# A nanobody on the strand and helices of ParE

Let us begin with the surface that the nanobody covered. It lay on ParE, a plasmid stabilization system protein from Bacillota, and ran from a strand near the N-terminus across the neighbouring helices, mixing hydrophobic side chains with charges of both signs. Every structure and binding effect you will meet here was computed, and none was measured.

The target sequence: MEYKIRFTPIAQGDMDDVWDEVFEASKNKEKTKNYVQEFIKEIIKKKEFPKSGIKIEYDGVFTGIYSVNYKAYKAFYRINEEYVEVLRILHSKQDYMKFIFSDEK

The starting nanobody: EVQLVESGGGLVQPGGSLRLSCTASGMIDVFYIIGWYRQAPGNQRELAATINWLRDIDYADSVKGRFTISRDKNTVYLQMNSLKPEDTAVYYCHLKLQDDPDDSTDYWGQGTQVTVSS

Computed backbone of the complex, before any changes:
């Protein structure tokens, strides 16, 4: 079974931030494109086996959120009937619990 | 599912400038191409400018050097400088999503009129 991958508006902005950060560090458009392409390839692998990501737990309880890692970054996603929904993309040094549980509602 | 909201059109003198914006709402696929097409009366709709998810940009020859496409998160902008009467057209925001090599989805905005006249 294959899901569609969708990015929330916030996650779209997060990926733009990844681009900007990698470009600032490398000063090279081609290296930045390759970095982002490889990161997206890792995320896309979840179309076939979305539950293969790292389960995110709070107090020993599964939050319903998974992650997939690529180098310095983590993509956080949930699974619904039609989509693997990418919620956030954060640098590995960030406290992702603070950001994951920040509900815009 | 995806909605495109355009703004920025209007009437301007030759040599003037306008800035179009288009905001995409909803969740989109990773592999997107977004940009602007335009259609003058009696003509076919034609590409003006696009930018993709890797920030590769494509311009029609007729607008190169005068139009600049840029994107900030889910909003795409078209800065149109040195406008000419032949730029008069309805400008449509267009989003192409292609998650599957054999399948793509196209979304169109409502169109915004740009008129260049003295």

Both chains are numbered sequentially, so these are not standard antibody numbers. In the starting model, the binder's CDR1 loop lay along the target's strand at R6 and F7 and reached across to I40 and I44. CDR2 sat against the helices, CDR3 touched the target's K47, and the framework residues R71 and K73 met the target's D16. A script chose the mutations, and each mutant was made from, and compared with, the best design so far, which we will call the baseline.

## CDR1 and CDR2 across the strand and helices

When the binder was given F31Y+D56Y, it was predicted to bind less strongly. In CDR1, tyrosine 31 rested on the target's I44 just as phenylalanine had. In CDR2, D56 had formed a salt bridge with the target's K33, and tyrosine could only lean against that lysine. The lost charge was the likelier cause, although the two mutations came together.

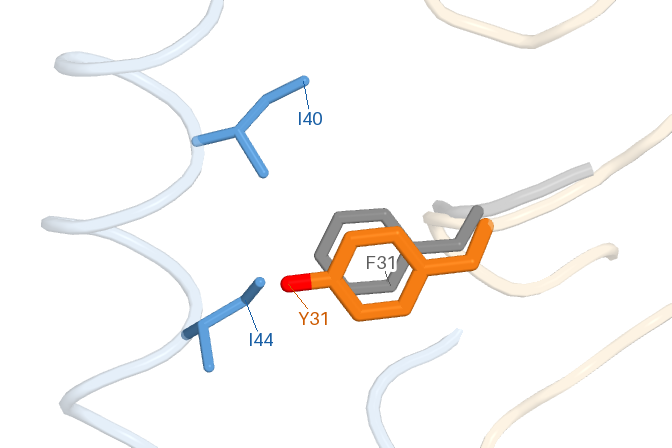
F31Y beside the target's I40 and I44, with the old side chain gray, the new one orange and target residues blue. Dashes in these pictures mark polar contacts in a single prediction; the text follows the consensus of the predictions, so the two can differ.

Predicted binding by V30L+L54I resembled that of the baseline. Leucine 30, in CDR1, kept valine's hydrophobic partners on the target, F7 and I40. Isoleucine 54, in CDR2, kept K33 and Q37 and added W19 and V36, but the binder's M27 let go of F7, T8 and E85. Gains and losses may have cancelled.

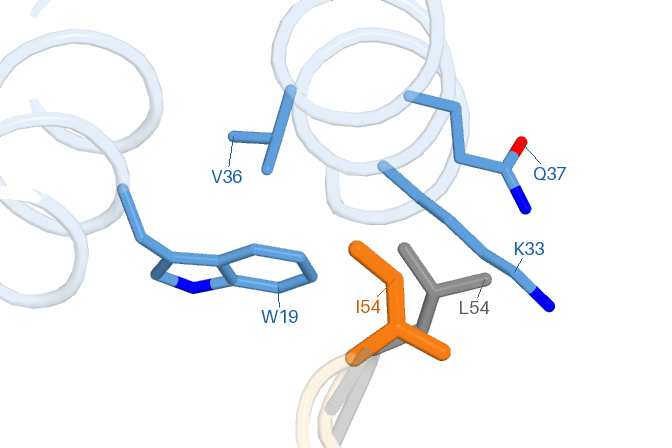
L54I with the target's W19, K33, V36 and Q37.

With D29V, the modelled complex seemed just as tightly bound. This CDR1 aspartate had paired with the target's R6, whereas valine only grazed I5 and Q12. The backbone hydrogen bond between the binder's I28 and the target's F7 went too. Apparently the charge at position 29 was dispensable.

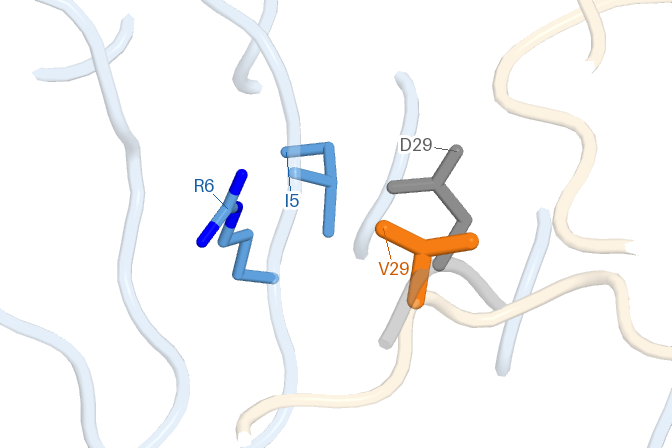
D29V near the target's I5 and R6.

The predicted grip of V30F+R55V was far looser than the baseline's, and the mutant could not be placed reliably on the target. V30 had nestled against F7 and I40, where a phenyl ring might have been too bulky. R55, in CDR2, had made salt bridges with the target's D16 and D20, hydrogen bonded to the D16 backbone and lain against W19. Valine had neither the charge nor the reach for that job.

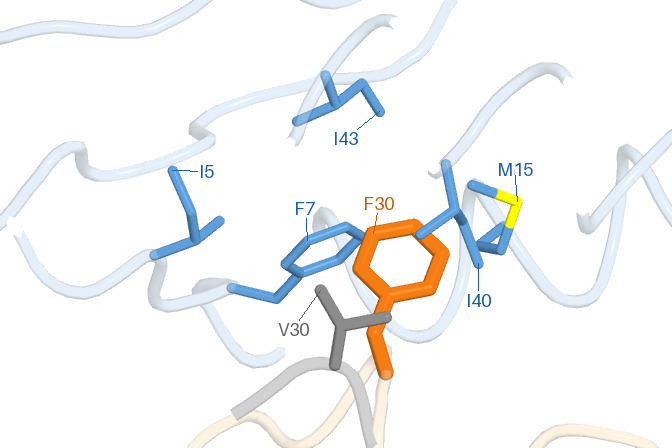
V30F laid onto the earlier design's pose, among the target's I5, F7, M15, I40 and I43.

Mutating the binder by G26K+R55Q was predicted to weaken binding greatly, again leaving no trustworthy binding geometry. G26, in CDR1, had merely brushed the target's P9 and Q12. Glutamine 55 could offer hydrogen bonds but no positive charge to D16 and D20. Suspicion fell on the loss of arginine, shared with the previous mutant, though the new lysine could also have contributed.

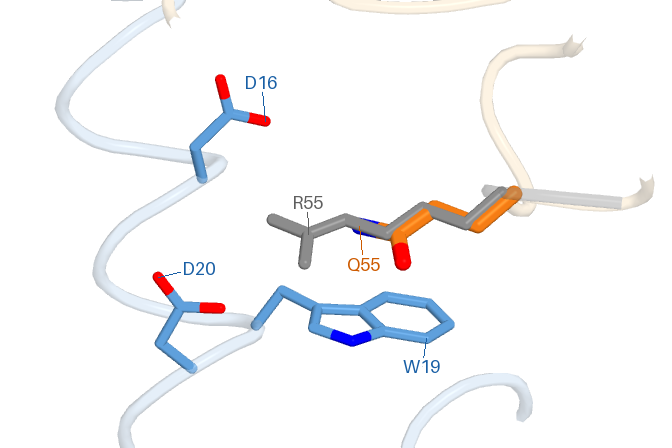
R55Q laid onto the earlier design's pose, with the target's D16, W19 and D20.

Computed binding by L54Y+D56M trailed the baseline by a wide margin, and its position on the target was uncertain. The mutations put a large ring where leucine had met the target's K33 and Q37, and removed the acid that paired with K33. Either could have been responsible.

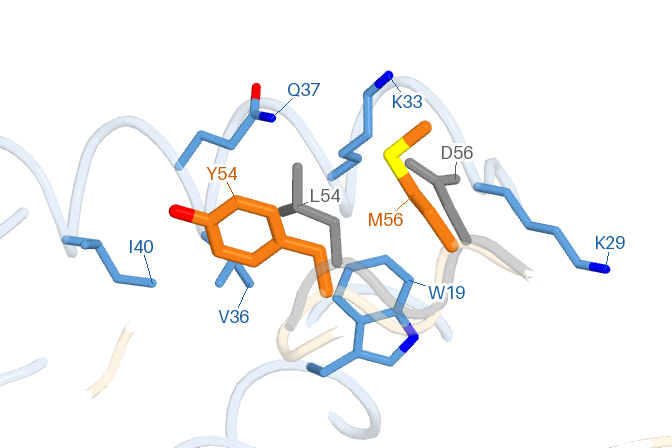
L54Y+D56M with the target's W19, K29, K33, V36, Q37 and I40.

## The strand edge and its neighbours

With V30P+D99E, the predicted complex seemed more tightly bound, and this mutant became the baseline. Proline 30 kept the target's F7 and I40 and added I5. In CDR3, D99 had paired only with K47. The longer glutamate held that salt bridge while also touching K4, hydrogen bonding to the I5 backbone and pairing with R6, which the binder's D29 released. A stiffer CDR1 and a farther-reaching acid were both plausible benefits, and we cannot divide the credit.

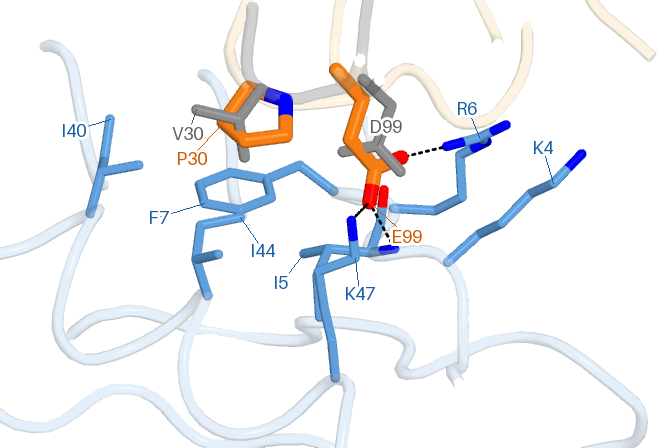
D99E and V30P with the target's K4, I5, R6, F7, I40, I44 and K47.

The modelled grip of I28V+D56Y was much looser than that of this new baseline. Valine 28, in CDR1, kept the backbone hydrogen bond to the target's F7 and traded contact with Q12 for R6. Tyrosine 56 lay against K29 and K33 and hydrogen bonded to E30 and K33, but the salt bridge was gone. Those neutral contacts may have been a poor substitute for a charge.

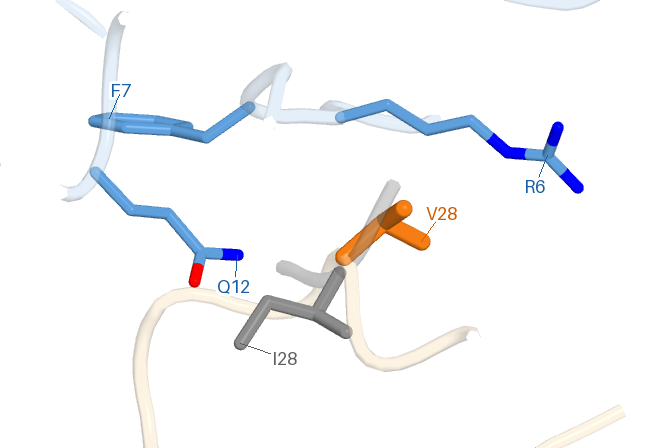
I28V beside the target's R6, F7 and Q12.

Given E99F alone, the binder was expected to bind less strongly. The glutamate had engaged the target's K4, I5, R6 and K47, while phenylalanine found no lasting partner. This basic patch seemed to suit an acid better than an uncharged ring.

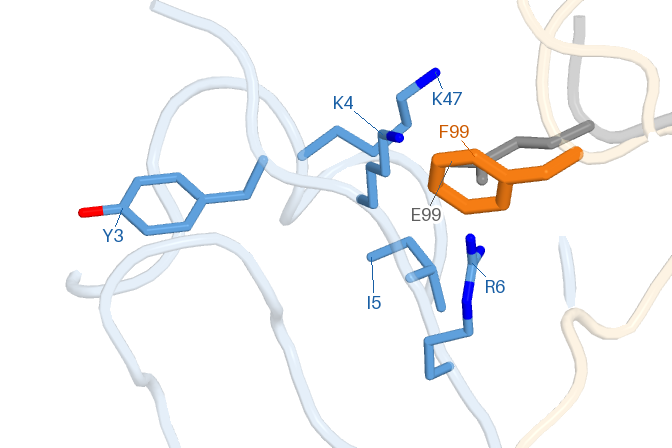
E99F with the target's Y3, K4, I5, R6 and K47.

Predicted binding by G26F+D56L fell far behind the baseline. Where glycine had only skimmed the target, phenylalanine 26 settled against P9, as did the binder's N74. Leucine 56 still touched the target's K33 but could not pair with its charge. Every mutant lacking D56 had now lost ground, though always with a second mutation present.

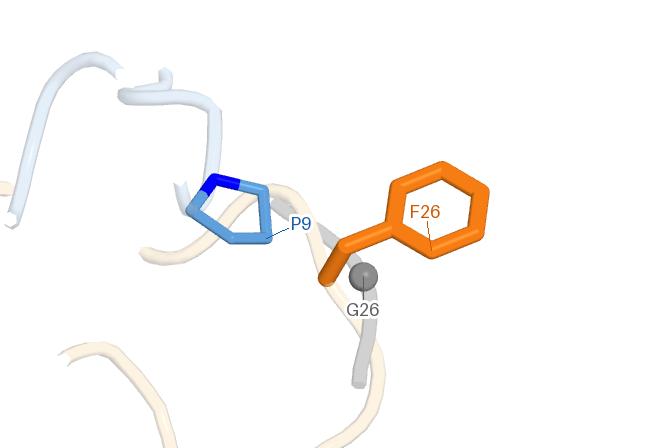
G26F beside the target's P9.

## The helical face and the CDR3 loop

With F31Y+L54R, the computed complex seemed about as tightly bound as the baseline. Tyrosine 31 covered the target's I40 and I44, as phenylalanine had. Arginine 54 gained a salt bridge with E30 and a hydrogen bond to Q37, but brought its positive charge near K33, perhaps offsetting the gain. Since F31Y was tolerated here, D56Y looked more likely to have caused the first mutant's loss.

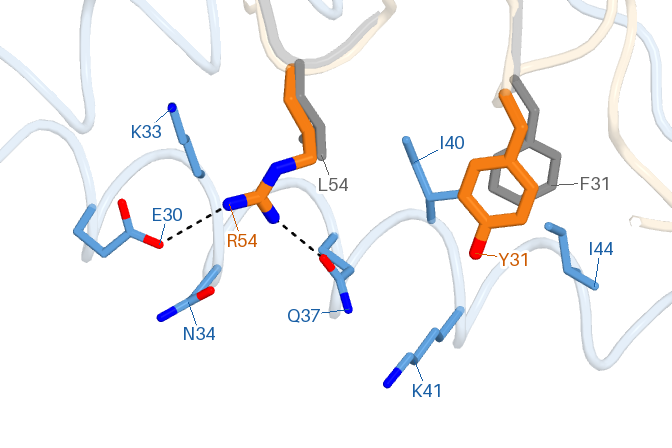
L54R and F31Y with the target's E30, K33, N34, Q37, I40, K41 and I44.

The predicted grip of D103N was essentially no tighter or looser than before. Neither aspartate nor asparagine at this CDR3 position held on to the target. The binder's E99 lost its bonds to the I5 backbone and K47 at no evident cost, so those particular links may not have been essential.

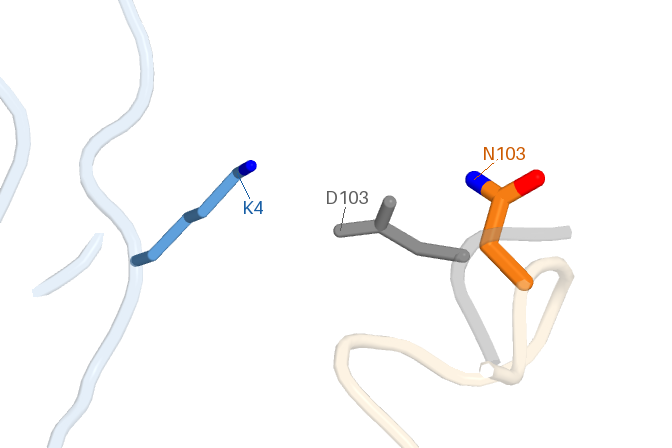
D103N near the target's K4.

Changing the binder by L54P was predicted to weaken binding. Leucine had lain against the target's K33 and Q37, whereas proline met M15, D16, W19 and V36 as the nanobody repositioned. The binder's W53 picked up F7, Q12 and M15, while M27 left the strand. Proline's constrained backbone may have reshaped CDR2 unfavorably.

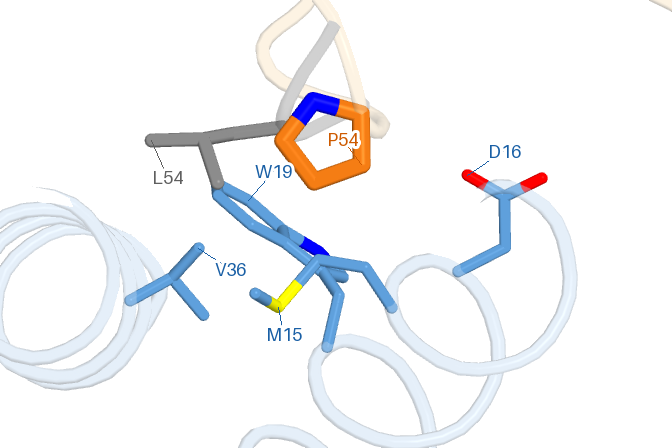
L54P with the target's M15, D16, W19 and V36, the old binder laid onto the new pose.

Modelled binding by R55Y+D103E trailed that of the baseline. Tyrosine 55 still lay against the target's W19 and hydrogen bonded to D16, but lost the salt bridges to D16 and D20. Glutamate 103 only brushed K4, so the missing positive charge was the more natural explanation.

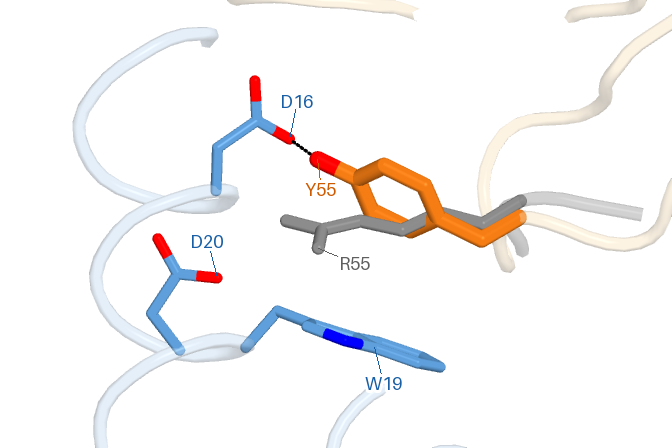
R55Y with the target's D16, W19 and D20.

With P30R+L54F, the predicted complex seemed much more loosely bound, and the nanobody sat differently. Arginine 30 abandoned proline's hydrophobic partners, I5, F7 and I40, and ended up against the target's R6, positive beside positive. Phenylalanine 54 left K33 and spread over W19, V36, Q37 and I40. The charge clash was an obvious suspect, but the other mutant with a ring at 54 had also fared very poorly.

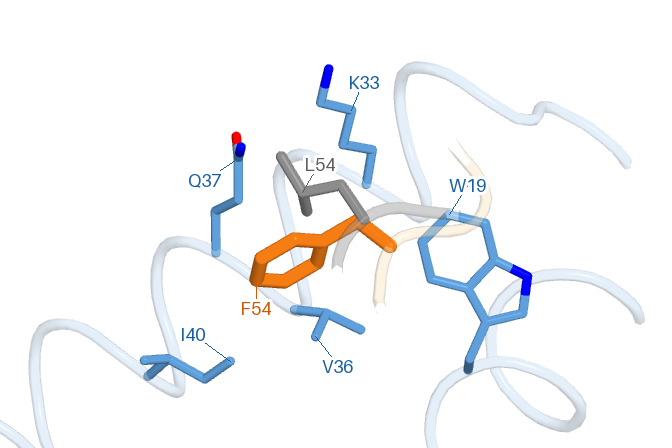
L54F among the target's W19, K33, V36, Q37 and I40.

The computed grip of L54E was looser than the baseline's. Glutamate still touched the target's K33, without forming a salt bridge, and lost Q37. The binder's D56 gained a salt bridge with K29, but that did not compensate. An acid may have been ill suited to lying near the target's E30, which arginine had been able to use.

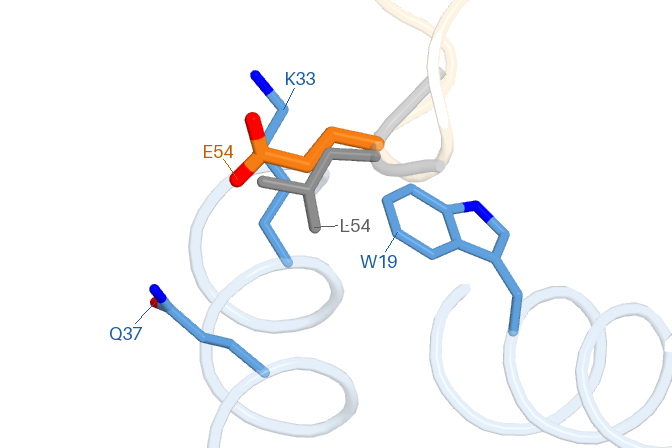
L54E with the target's W19, K33 and Q37.

When the binder carried R55H alone, it was predicted to bind less strongly. Histidine stayed against the target's W19 but lost arginine's bonds to D16 and D20. This was the clean test of position 55, and it suggested that covering the tryptophan was not enough without a long, positive side chain for the aspartates.

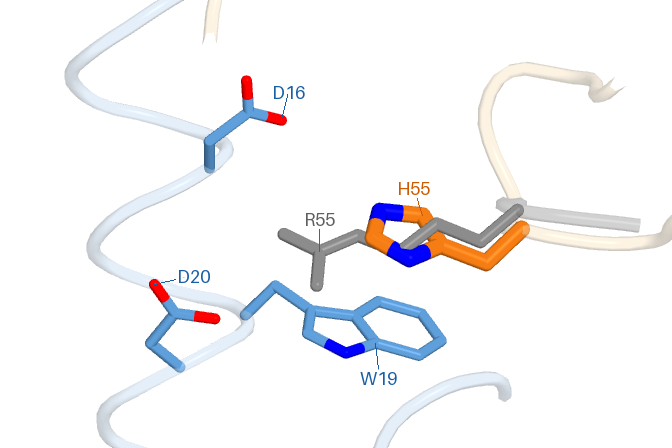
R55H with the target's D16, W19 and D20.

## CDR1 along the strand

Predicted binding by I28T+D103E surpassed that of the baseline, and both mutations were carried forward. Threonine 28 kept the backbone hydrogen bond to the target's F7 and touched R6 in place of Q12, while glutamate 103 made no persistent contact. The nanobody settled into a new position: M27 left the strand and hydrogen bonded through its backbone to Q12, P30 reached Q12, and F31 reached F7. That resettling may have helped, but the local contacts did not explain the gain, since valine 28 had made the same ones.

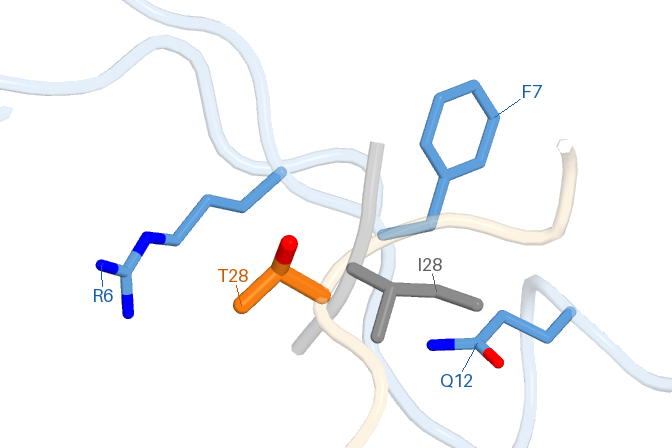
I28T beside the target's R6, F7 and Q12.

With D29L, the modelled complex seemed more tightly bound again, and the mutation was kept. By now the aspartate had been resting against the target's F7 with no salt bridge. Leucine covered both I5 and F7, and the binder's F31 regained I44. A hydrophobic side chain presumably suited that spot better than an unpaired charge. Valine had brought no gain here, but it was shorter and had been tried in the starting design, where the aspartate still paired with R6.

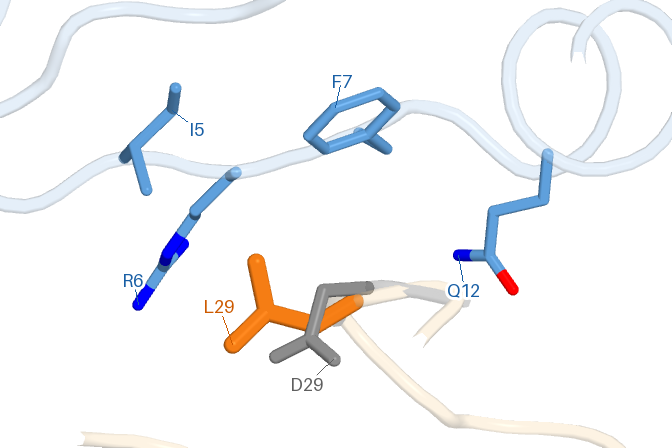
D29L with the target's I5, R6, F7 and Q12.

## The whole interface

That mutant was the best design overall. It carried I28T+D29L+V30P+D99E+D103E, was predicted to bind far more strongly than the starting nanobody, and had a confidently modelled interface.

Its sequence: EVQLVESGGGLVQPGGSLRLSCTASGMTLPFYIIGWYRQAPGNQRELAATINWLRDIDYADSVKGRFTISRDKNTVYLQMNSLKPEDTAVYYCHLKLQEDPDESTDYWGQGTQVTVSS

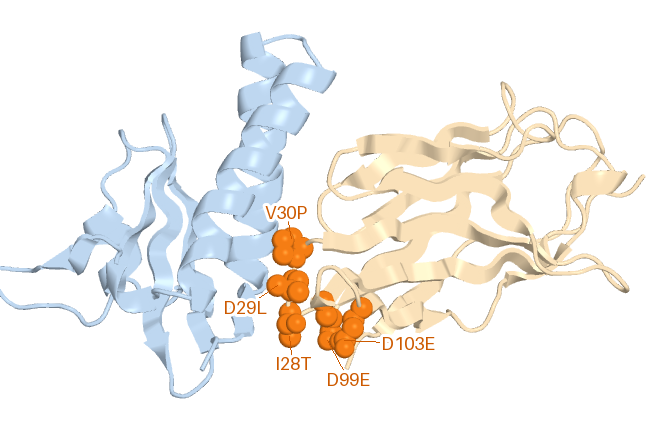
The whole final complex, with the target pale blue, the binder pale orange and the side chains that differ from the start as orange spheres.

So what did this target want? Over its hydrophobic patch of I5, F7, I40 and I44, the predictions favored nonpolar CDR1 side chains: leucine at 29, proline at 30 and an aromatic ring at 31, with W53 from CDR2 alongside and the backbone of T28 hydrogen bonded to F7. Mutants with phenylalanine or arginine at 30, or without glycine at 26, fared very poorly, though each carried a second mutation.

On the helices, the predictions favored matched charges. The binder's R55 served the target's D16, D20 and W19, and no replacement tried kept pace. Its D56 answered K29 and K33, while the framework's R71 and K73 paired with D16 and D17. Position 54 did well with leucine and appeared to tolerate isoleucine or arginine; proline and glutamate were best avoided, and probably aromatic rings too.

Toward the target's basic patch around K47, the predictions favored an acidic CDR3, though the partner could vary: in the final model, D100 made that salt bridge in place of E99. In short, they favored covering the hydrophobic patch, keeping R55 and D56, and keeping positive charge away from the target's R6.